The binder covers a largely helical surface of its target, a transcriptional regulator, where leucines and aromatic side chains lie among arginines and aspartates. It is a 79-residue minibinder that meets this surface with two helices.

Target sequence, possibly one domain of the full protein: MASTFEALAEPRRREILDLLRRREHLVGELVTELRLAQPTVSKHLKILRGAGLVEVRHDAQRRWYRLRPQPLTEIDLWLAPYRQLWDTSLDALARHLDVLAAADDSTPPTDAETARSDDDE

Starting binder sequence: NGGKKKKEAKRAEKKAISKVLEKLAALFETVAFIQYLRVSLNLQSEDFDEEKLESNKEGAASAAKNKAMAEKLKKMAAQ

Computed backbone of the complex, before any changes:
Amino acid sequence: MASTFEALAEPRRREILDLLRRREHLVGELVTELRLAQPTVSKHLKILRGAGLVEVRHDAQRRWYRLRPQPLTEIDLWLAPYRQLWDTSLDALARHLDVLAAADDSTPPTDAETARSDDDE
Amino acid sequence: NGGKKKKEAKRAEKKAISKVLEKLAALFETVAFIQYLRVSLNLQSEDFDEEKLESNKEGAASAAKNKAMAEKLKKMAAQ
């Protein structure tokens, strides 16, 4: 679970997975599509394979890399109970960011100066 | 000069907040990508049904929201 999430955190590995989502690829095709050096692509594929996100199918002398969907399903199931929390947290975060932007204006509203009690005024 | 020290302290706090915002943006991007891949794989499934259609609508909406939040966080971090 944690190693799968770490494998997905790298943008280049996400690009590889997006290509493999469309169809299986040879390493050379990934090198061409991503315009990365082959050792770099091979390193990313090793990490993705170690995380169980990618598998290799042998066809004669060729090694075809393809997406393994099971770890994504497992992560999705693990995340399912937290989705509502994220929706609520996004709203709260957006409100908090709005407060920070207003405070950064260096002329805060008089909320602190309305520190005179609400019940007095 | 107390005004200069206050400005420097505020700048340092803003830098620390910016780093946190960048990390949160990366988290939301990763979650959005997971949801995007799941939705895409469901669309390619030969056993696509009403249950997967409803799950895909929820997943696509959540992915878009998480990606939009990541972009908002990146903009705030750059300020």
């Amino acid at each position: 679970m944690a190693s799968t999430f770490e494998a997905l955190a790298e943008p280049r590995r996400r690009e590889i997975l997006d290509l493999l989502r469309r169809r299986e690829h040879l390493v050379g095709e990934l090198v061409t599509e991503l315009r990365l050096a082959q050792p770099t692509v091979s390193k990313h594929l090793k990490i993705l394979r170690g995380a169980g996100l990618v598998e290799v199918r042998h066809d004669a002398q060729r090694r075809w890399y393809r997406l393994r969907p099971q770890p994504l399903t497992e992560i999705d199931l693990w995340l399912a109970p937290y989705r509502q929390l994220w929706d609520t947290s996004l709203d709260a975060l957006a409100r908090h960011l709005d407060v920070l932007a207003a405070a950064d204006d260096s002329t805060p509203p008089t909320d602190a100066e309305t520190a005179r009690s609400d019940d007095d005024e | 000069n107390g005004g200069k020290k206050k400005k420097e302290a505020k700048r340092a706090e803003k830098k620390a907040i910016s780093k946190v915002l960048e990390k949160l943006a990366a988290l939301f991007e990763t979650v959005a990508f997971i949801q995007y891949l799941r939705v895409s794989l469901n669309l390619q499934s030969e056993d696509f049904d009403e249950e997967k259609l409803e799950s895909n609508k929820e997943g696509a909406a959540s992915a878009a929201k998480n990606k939009a939040m990541a972009e908002k966080l990146k903009k705030m971090a750059a300020q």

All structures and binding effects here are computed predictions rather than laboratory measurements. Each trial makes one or more replacements in the best binder so far, called the incumbent, and they carry forward only if the variant outranks it.

Trial 1 changes lysine 14 to tyrosine, leucine 41 to isoleucine, lysine 65 to aspartate and lysine 72 to arginine, and predicted affinity goes down. In the incumbent, Leu41 rests against the target's Leu67 and Pro69, while the three lysines make glancing contact at most. The variant cannot be placed reliably on the target. Isoleucine's earlier branching may spoil the fit at 41, but no replacement is tested alone.

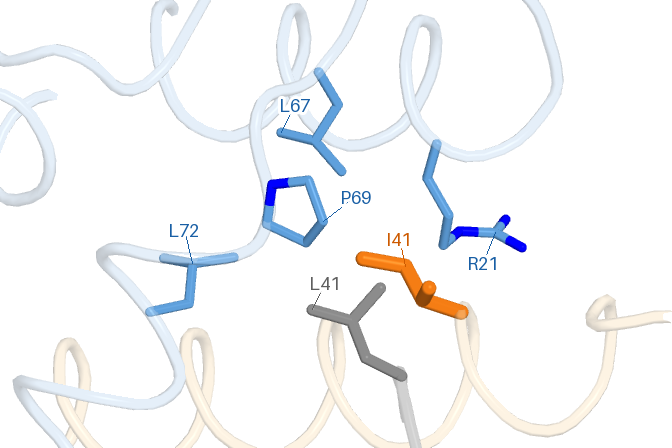
Leucine 41 to isoleucine, with the old side chain gray, the new one orange, and target Arg21, Leu67, Pro69 and Leu72 blue. Each close-up shows one of several predicted models, with close polar atoms joined by dashes; some don't hold up in repeat predictions, and the text doesn't count them.

With phenylalanine 33 to tyrosine, in trial 2, the binder is expected to bind less tightly. The original ring lies against the target's Leu8, Arg14 and Leu17, and the variant has no dependable bound structure. Tyrosine adds only a hydroxyl, which suggests that this mostly nonpolar site lacks either room or a hydrogen-bond partner for it.

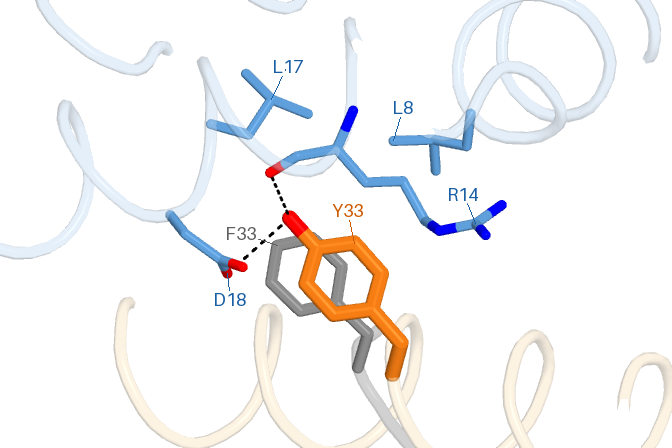
Phenylalanine 33 to tyrosine, beside target Leu8, Arg14, Leu17 and Asp18.

What leucine 41 to lysine produces in trial 3 is weaker predicted binding. Where the lysine would settle is uncertain. Leucine offers the target's Leu67 and Pro69 a branched hydrocarbon surface, and a flexible chain ending in a charge is probably a poor substitute.

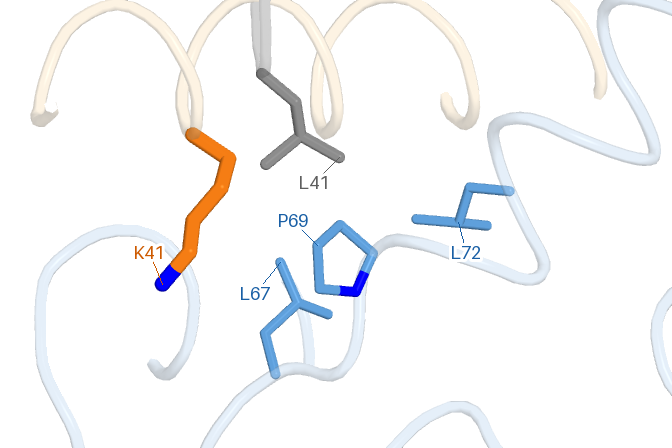
Leucine 41 to lysine, with target Leu67, Pro69 and Leu72.

Trial 4 applies isoleucine 34 to leucine and methionine 76 to phenylalanine, yielding a binder modelled as looser. The incumbent's Ile34 nestles among target Phe5, Leu8 and Ile75, and its Met76 meets target Leu97. No clear binding geometry emerges for the variant. Both replacements remain hydrophobic, so shape may be the difficulty at either site.

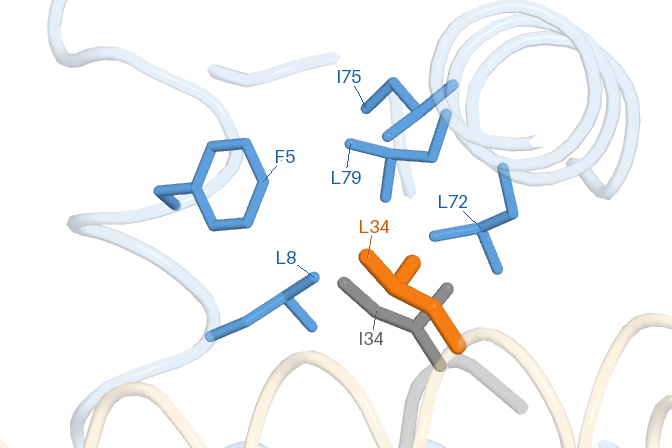
Isoleucine 34 to leucine, among target Phe5, Leu8, Leu72, Ile75 and Leu79.

In trial 5, phenylalanine 33 to valine, computed binding trails that of the incumbent. Valine is nonpolar but much shorter, and probably cannot span the target's Leu8, Arg14 and Leu17 as the ring does. The modelled complex is too uncertain to confirm this.

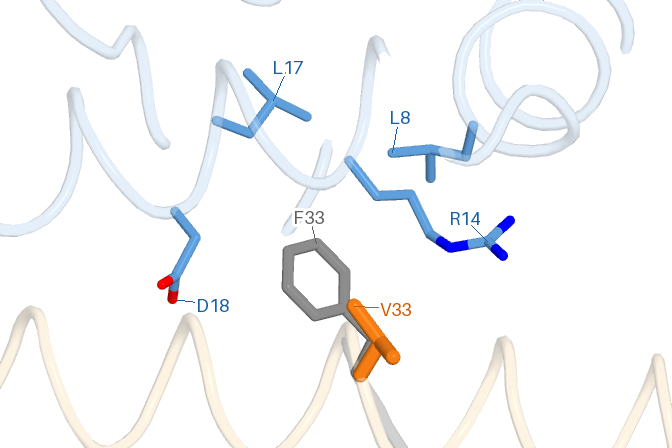
Phenylalanine 33 to valine, near target Leu8, Arg14, Leu17 and Asp18.

Trial 6 combines lysine 14 to arginine, leucine 21 to phenylalanine, glutamine 44 to isoleucine and leucine 73 to arginine, and the predicted consequence for complex formation is a loss. The incumbent's Gln44 hydrogen-bonds to the backbone of target Arg21, which an isoleucine side chain cannot do, and its Leu21 and Leu73 just brush target Leu97. With no trustworthy placement for the variant, the cause stays open.

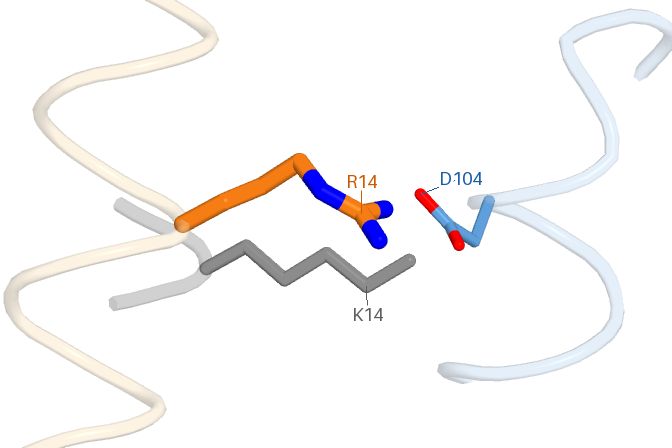
Lysine 14 to arginine near target Asp104, with the variant laid onto the incumbent's pose.

For phenylalanine 33 to aspartate, in trial 7, predicted affinity falls. The variant finds no convincing position on the target. Aspartate gives up the ring's broad contact with target Leu8 and Leu17 and would bring a negative charge near target Asp18, costs that the neighboring target Arg14 apparently does not offset.

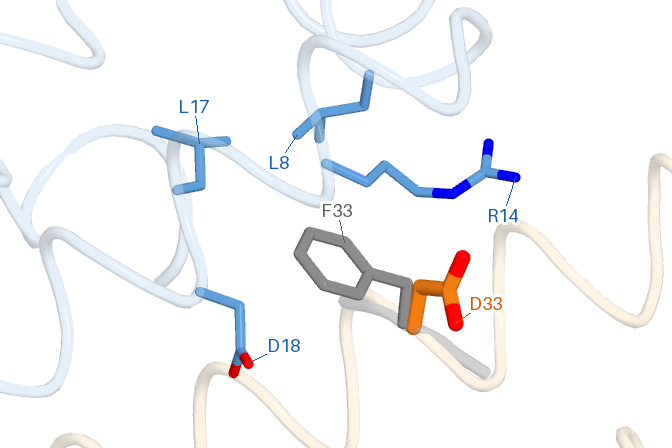
Phenylalanine 33 to aspartate, overlaid on the incumbent's pose, with target Leu8, Arg14, Leu17 and Asp18.

With leucine 21 to tyrosine and phenylalanine 33 to serine, the binder of trial 8 is expected to hold the target less tightly. Its contacts cannot be assigned. Binder position 21 is peripheral, whereas a small, polar serine at 33 would leave the ring's site largely empty. That reading agrees with the earlier replacements at 33, though the tyrosine may also contribute.

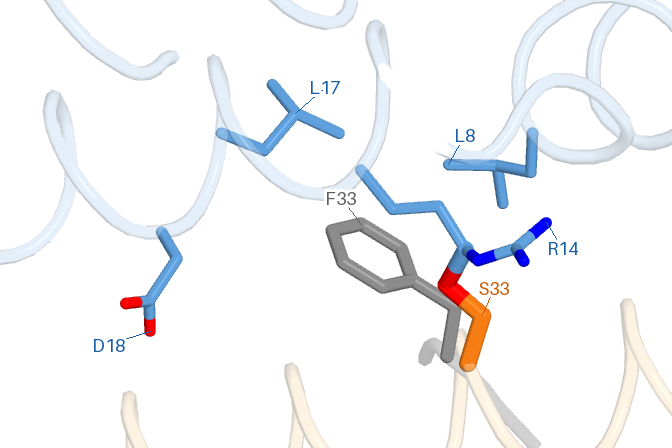
Phenylalanine 33 to serine, with target Leu8, Arg14, Leu17 and Asp18.

In trial 9, leucine 27 to phenylalanine produces tighter predicted binding. Leucine touches the target's Phe5, and phenylalanine keeps that contact while also reaching the target's Trp86. A larger, flat ring plausibly fills the space between these aromatic residues better. This variant becomes the incumbent.

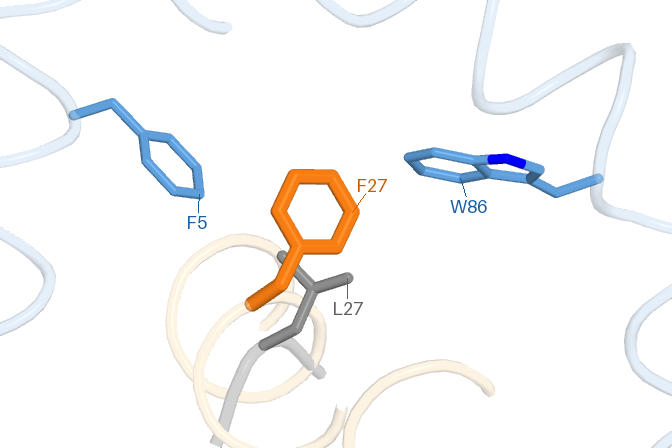
Leucine 27 to phenylalanine, beside target Phe5 and Trp86.

Trial 10 applies phenylalanine 27 to arginine, leucine 37 to phenylalanine, leucine 73 to tyrosine and methionine 76 to phenylalanine, and yields a binder predicted to be far looser. No reliable complex results. Arginine removes the ring that meets target Phe5 and Trp86. The new aromatics may also crowd sites already occupied, by Leu37 against target Leu17, Arg21, Leu67 and Leu72, and by Leu73 and Met76 against target Leu97. These effects cannot be separated.

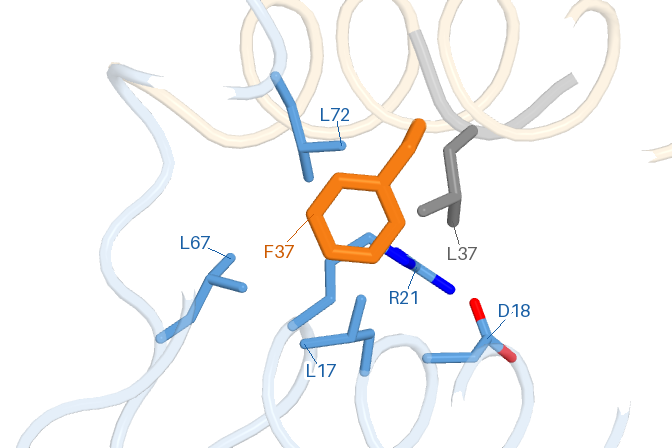
Leucine 37 to phenylalanine, among target Leu17, Asp18, Arg21, Leu67 and Leu72.

In trial 11, glutamate 29 to valine with leucine 37 to isoleucine, computed binding surpasses the incumbent's. The contacts do not readily explain why. Val29 gives up a salt bridge to target Arg14 and only grazes it, while Ile37 keeps target Arg21 and Leu72 but loses Leu17 and Leu67.

Neighboring shifts may compensate. The binder's Leu41 now leans on target Arg21, its Gln44 gains a hydrogen bond to that arginine, and its Ile34 trades target Phe5 for Leu72, which the binder's Arg38 no longer touches. Both replacements carry forward.

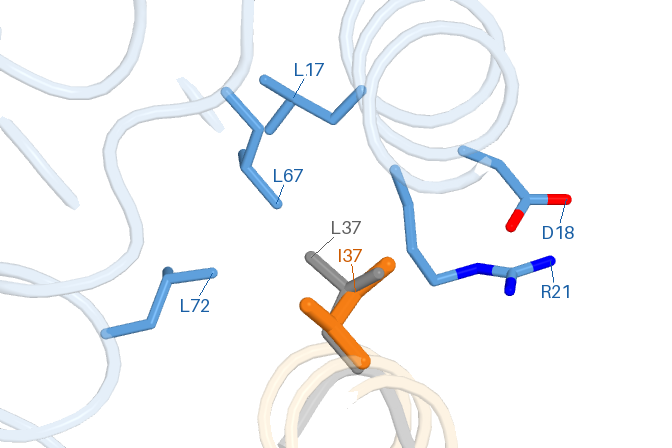
Leucine 37 to isoleucine, with target Leu17, Asp18, Arg21, Leu67 and Leu72.

Trial 12 changes isoleucine 34 to asparagine, and the modelled effect on complex formation is a large loss. Asparagine still meets the target's Leu72 and Ile75 but no longer Leu8, and the binder's Gln44 loses its new hydrogen bond to target Arg21. The likely cost is burying a polar amide among hydrocarbon side chains that cannot hydrogen-bond with it.

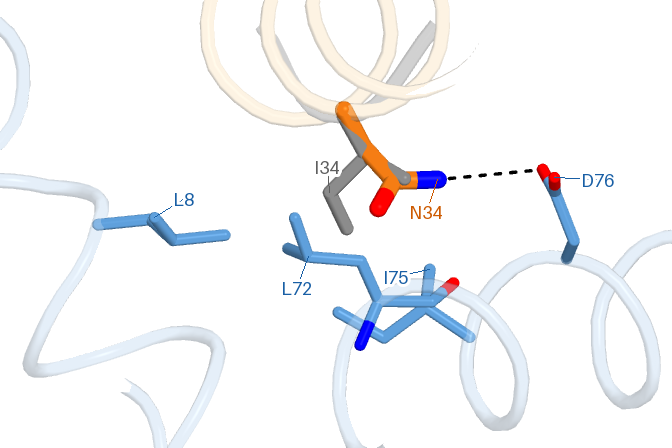
Isoleucine 34 to asparagine, near target Leu8, Leu72, Ile75 and Asp76.

Trial 13 changes isoleucine 34 to tyrosine, isoleucine 37 to valine, methionine 69 to aspartate and lysine 72 to isoleucine, and predicted affinity drops sharply. On the incumbent's second helix, Met69 lies against target Leu90, Leu93 and Ala94, and Lys72 runs along target Ala94 and Leu97 to pair with Asp98. The replacements would put a charge on that nonpolar patch, remove the salt bridge and resize two first-helix contacts. Any of these could matter, and the variant's placement is unresolved.

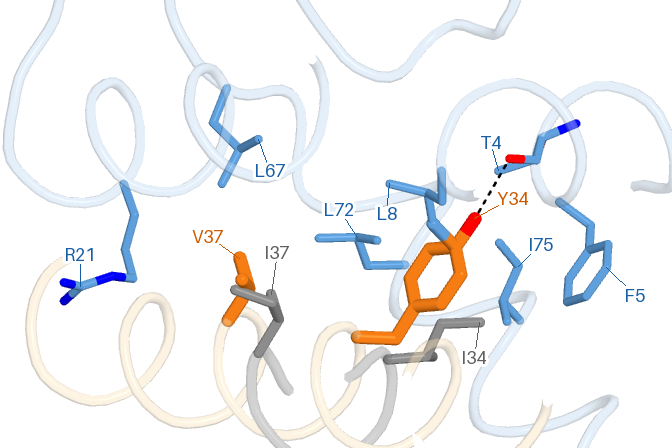
Isoleucine 34 to tyrosine and isoleucine 37 to valine, with target Phe5, Leu8, Arg21, Leu67, Leu72 and Ile75.

With arginine 38 to leucine, in trial 14, the binder is expected to bind more tightly. Arginine touches the target's Thr73 and forms a salt bridge with its Asp76. Leucine stays against both and adds the target's Leu72. An exposed ion pair competes with water, so the extra hydrophobic contact may be worth more than the lost bridge. Leu38 joins the incumbent.

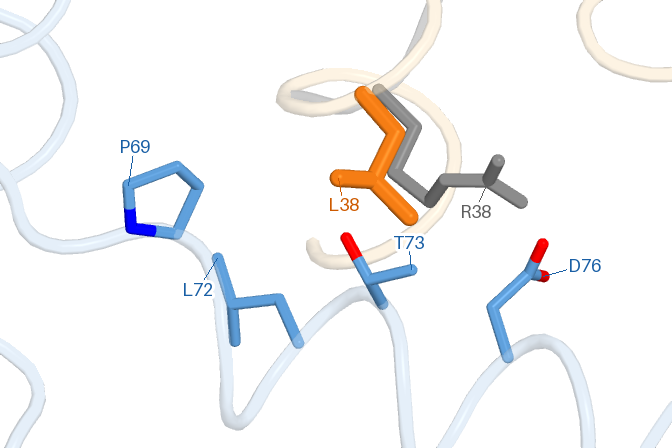
Arginine 38 to leucine, beside target Pro69, Leu72, Thr73 and Asp76.

What leucine 41 to proline produces in trial 15 is much weaker predicted binding. Leucine covers the target's Arg21, Leu67 and Pro69, whereas proline merely skims Arg21. The binder's Gln44 loses a hydrogen bond to that arginine, although its Ser40 gains one there and its Lys65 gains one to the backbone of target Asp87. Lacking a backbone amide hydrogen, proline probably also disturbs the helix.

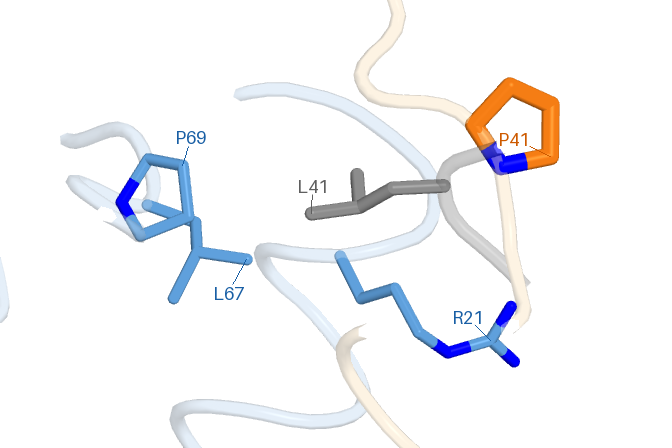
Leucine 41 to proline, with target Arg21, Leu67 and Pro69.

Isoleucine 37 to methionine, applied in trial 16, yields a binder predicted to be roughly equivalent to the incumbent. The longer side chain keeps target Arg21 and Leu72 and extends to Leu17, Asp18 and Leu67. Wider contact brings no clear advantage, perhaps because holding a flexible methionine still has its own cost. Ile37 stays.

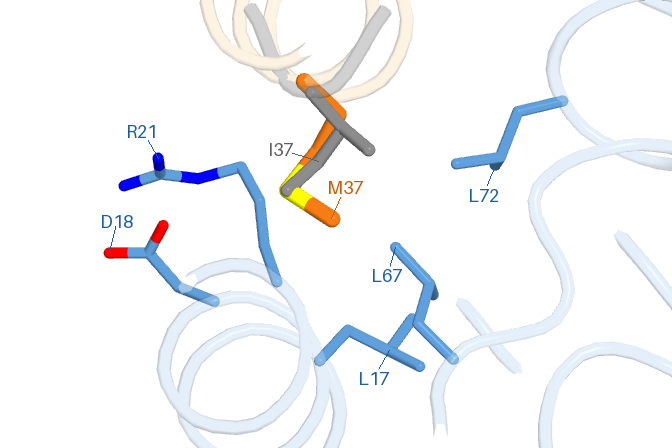
Isoleucine 37 to methionine, among target Leu17, Asp18, Arg21, Leu67 and Leu72.

In trial 17, glutamine 35 to tyrosine with isoleucine 37 to leucine, computed binding falls far behind the incumbent's. Beforehand, Gln35 rests on target Arg83 and Ile37 on target Arg21 and Leu72; afterward, no bound arrangement is well supported. Earlier incumbents accommodate leucine at 37, so suspicion falls on the bulky tyrosine, but it is not tested alone and position 38 has since changed.

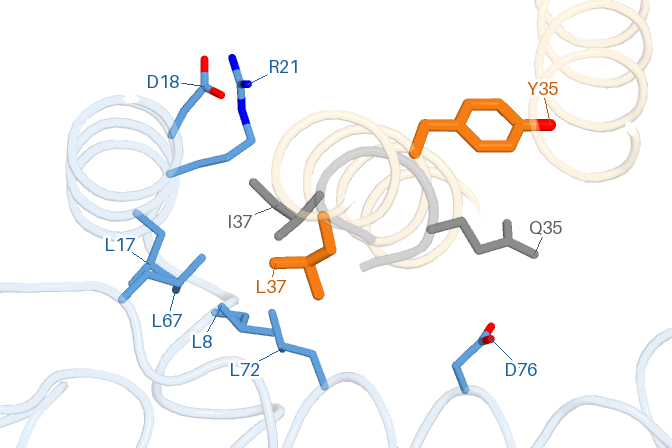
Glutamine 35 to tyrosine and isoleucine 37 to leucine, superposed on the incumbent's pose, with target Leu17, Arg21, Leu67, Leu72 and Asp76.

Trial 18 pairs isoleucine 34 to tyrosine with tyrosine 36 to valine, and the predicted result for complex formation is a heavy loss. Tyrosine may be too large for the space Ile34 fills among target Leu8, Leu72 and Ile75, and valine cannot reproduce the hydrogen bond from the binder's Tyr36 to target Asp18. Without a dependable structure, either or both could be responsible.

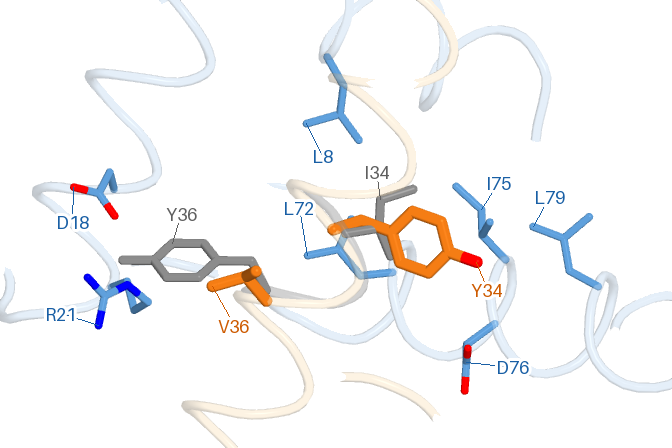
Isoleucine 34 to tyrosine and tyrosine 36 to valine, near target Leu8, Asp18, Arg21, Leu72 and Ile75.

Trial 19 changes alanine 26 to lysine, valine 29 to glutamate, threonine 30 to isoleucine and isoleucine 37 to methionine, and predicted affinity goes up. Where alanine has no lasting contact, Lys26 touches target Ala9 and hydrogen-bonds to its backbone, though it lies near the like charge of target Arg14. Glu29 restores the salt bridge to that arginine and may ease the repulsion.

Ile30 keeps threonine's contacts with target Phe5 and Leu8 and adds Ala9, Met37 again spreads to target Leu17, Asp18 and Leu67, and the binder's Lys72 settles on target Leu97. Methionine alone makes little difference in trial 16, so the gain probably involves the other replacements, though none can be singled out. All four are kept.

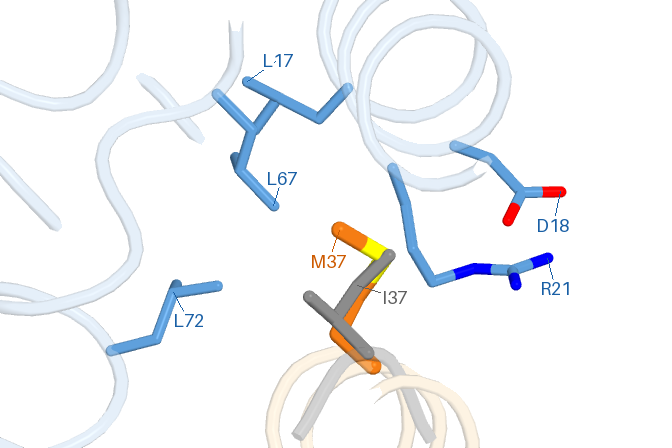
Isoleucine 37 to methionine, beside target Leu17, Asp18, Arg21, Leu67 and Leu72.

The trial 19 variant is the best overall, with a confidently modelled interface and far better predicted binding than the start. It differs from the start by Lys26, Phe27, Ile30, Met37 and Leu38.

Final binder sequence: NGGKKKKEAKRAEKKAISKVLEKLAKFFEIVAFIQYMLVSLNLQSEDFDEEKLESNKEGAASAAKNKAMAEKLKKMAAQ

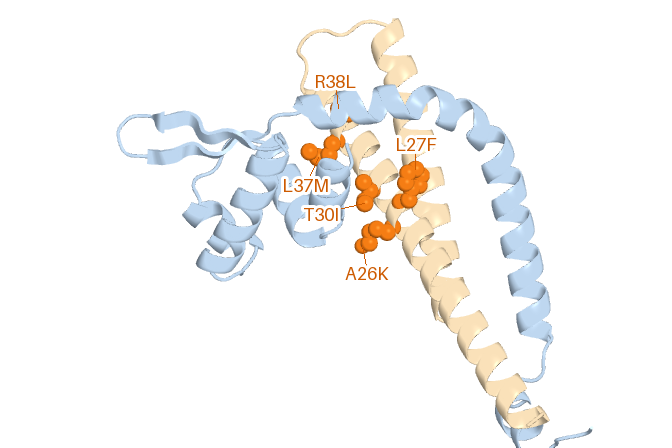
The whole final complex, with the target pale blue, the binder pale orange and side chains that differ from the start as orange spheres.

Against this target, the predictions favor a closely fitted hydrophobic face on the binder's first helix. They prefer phenylalanine at 27, against target Phe5 and Trp86, and at 33, against target Leu8, Arg14 and Leu17. Isoleucine suits 34, and leucine suits 38 and 41, together covering target Leu67, Pro69, Leu72 and Ile75. Position 37 takes isoleucine or methionine about equally well, while Ile30 and Lys26 are supported only in combination.

Around that face, the best model uses polar side chains, with the binder's Glu29 pairing with target Arg14, its Tyr36 with target Asp18 and Arg21, and its Gln44 with target Arg21. On the second helix, long side chains at 69, 72 and 76 cover the target from Leu90 to Asp98, although none is tested alone. The predictions disfavor small or polar residues at 33, even tyrosine, as well as asparagine at 34 and lysine or proline at 41. New aromatics at 34, 35, 37 or 76 also warrant caution, since they appear only in combinations predicted to bind more weakly.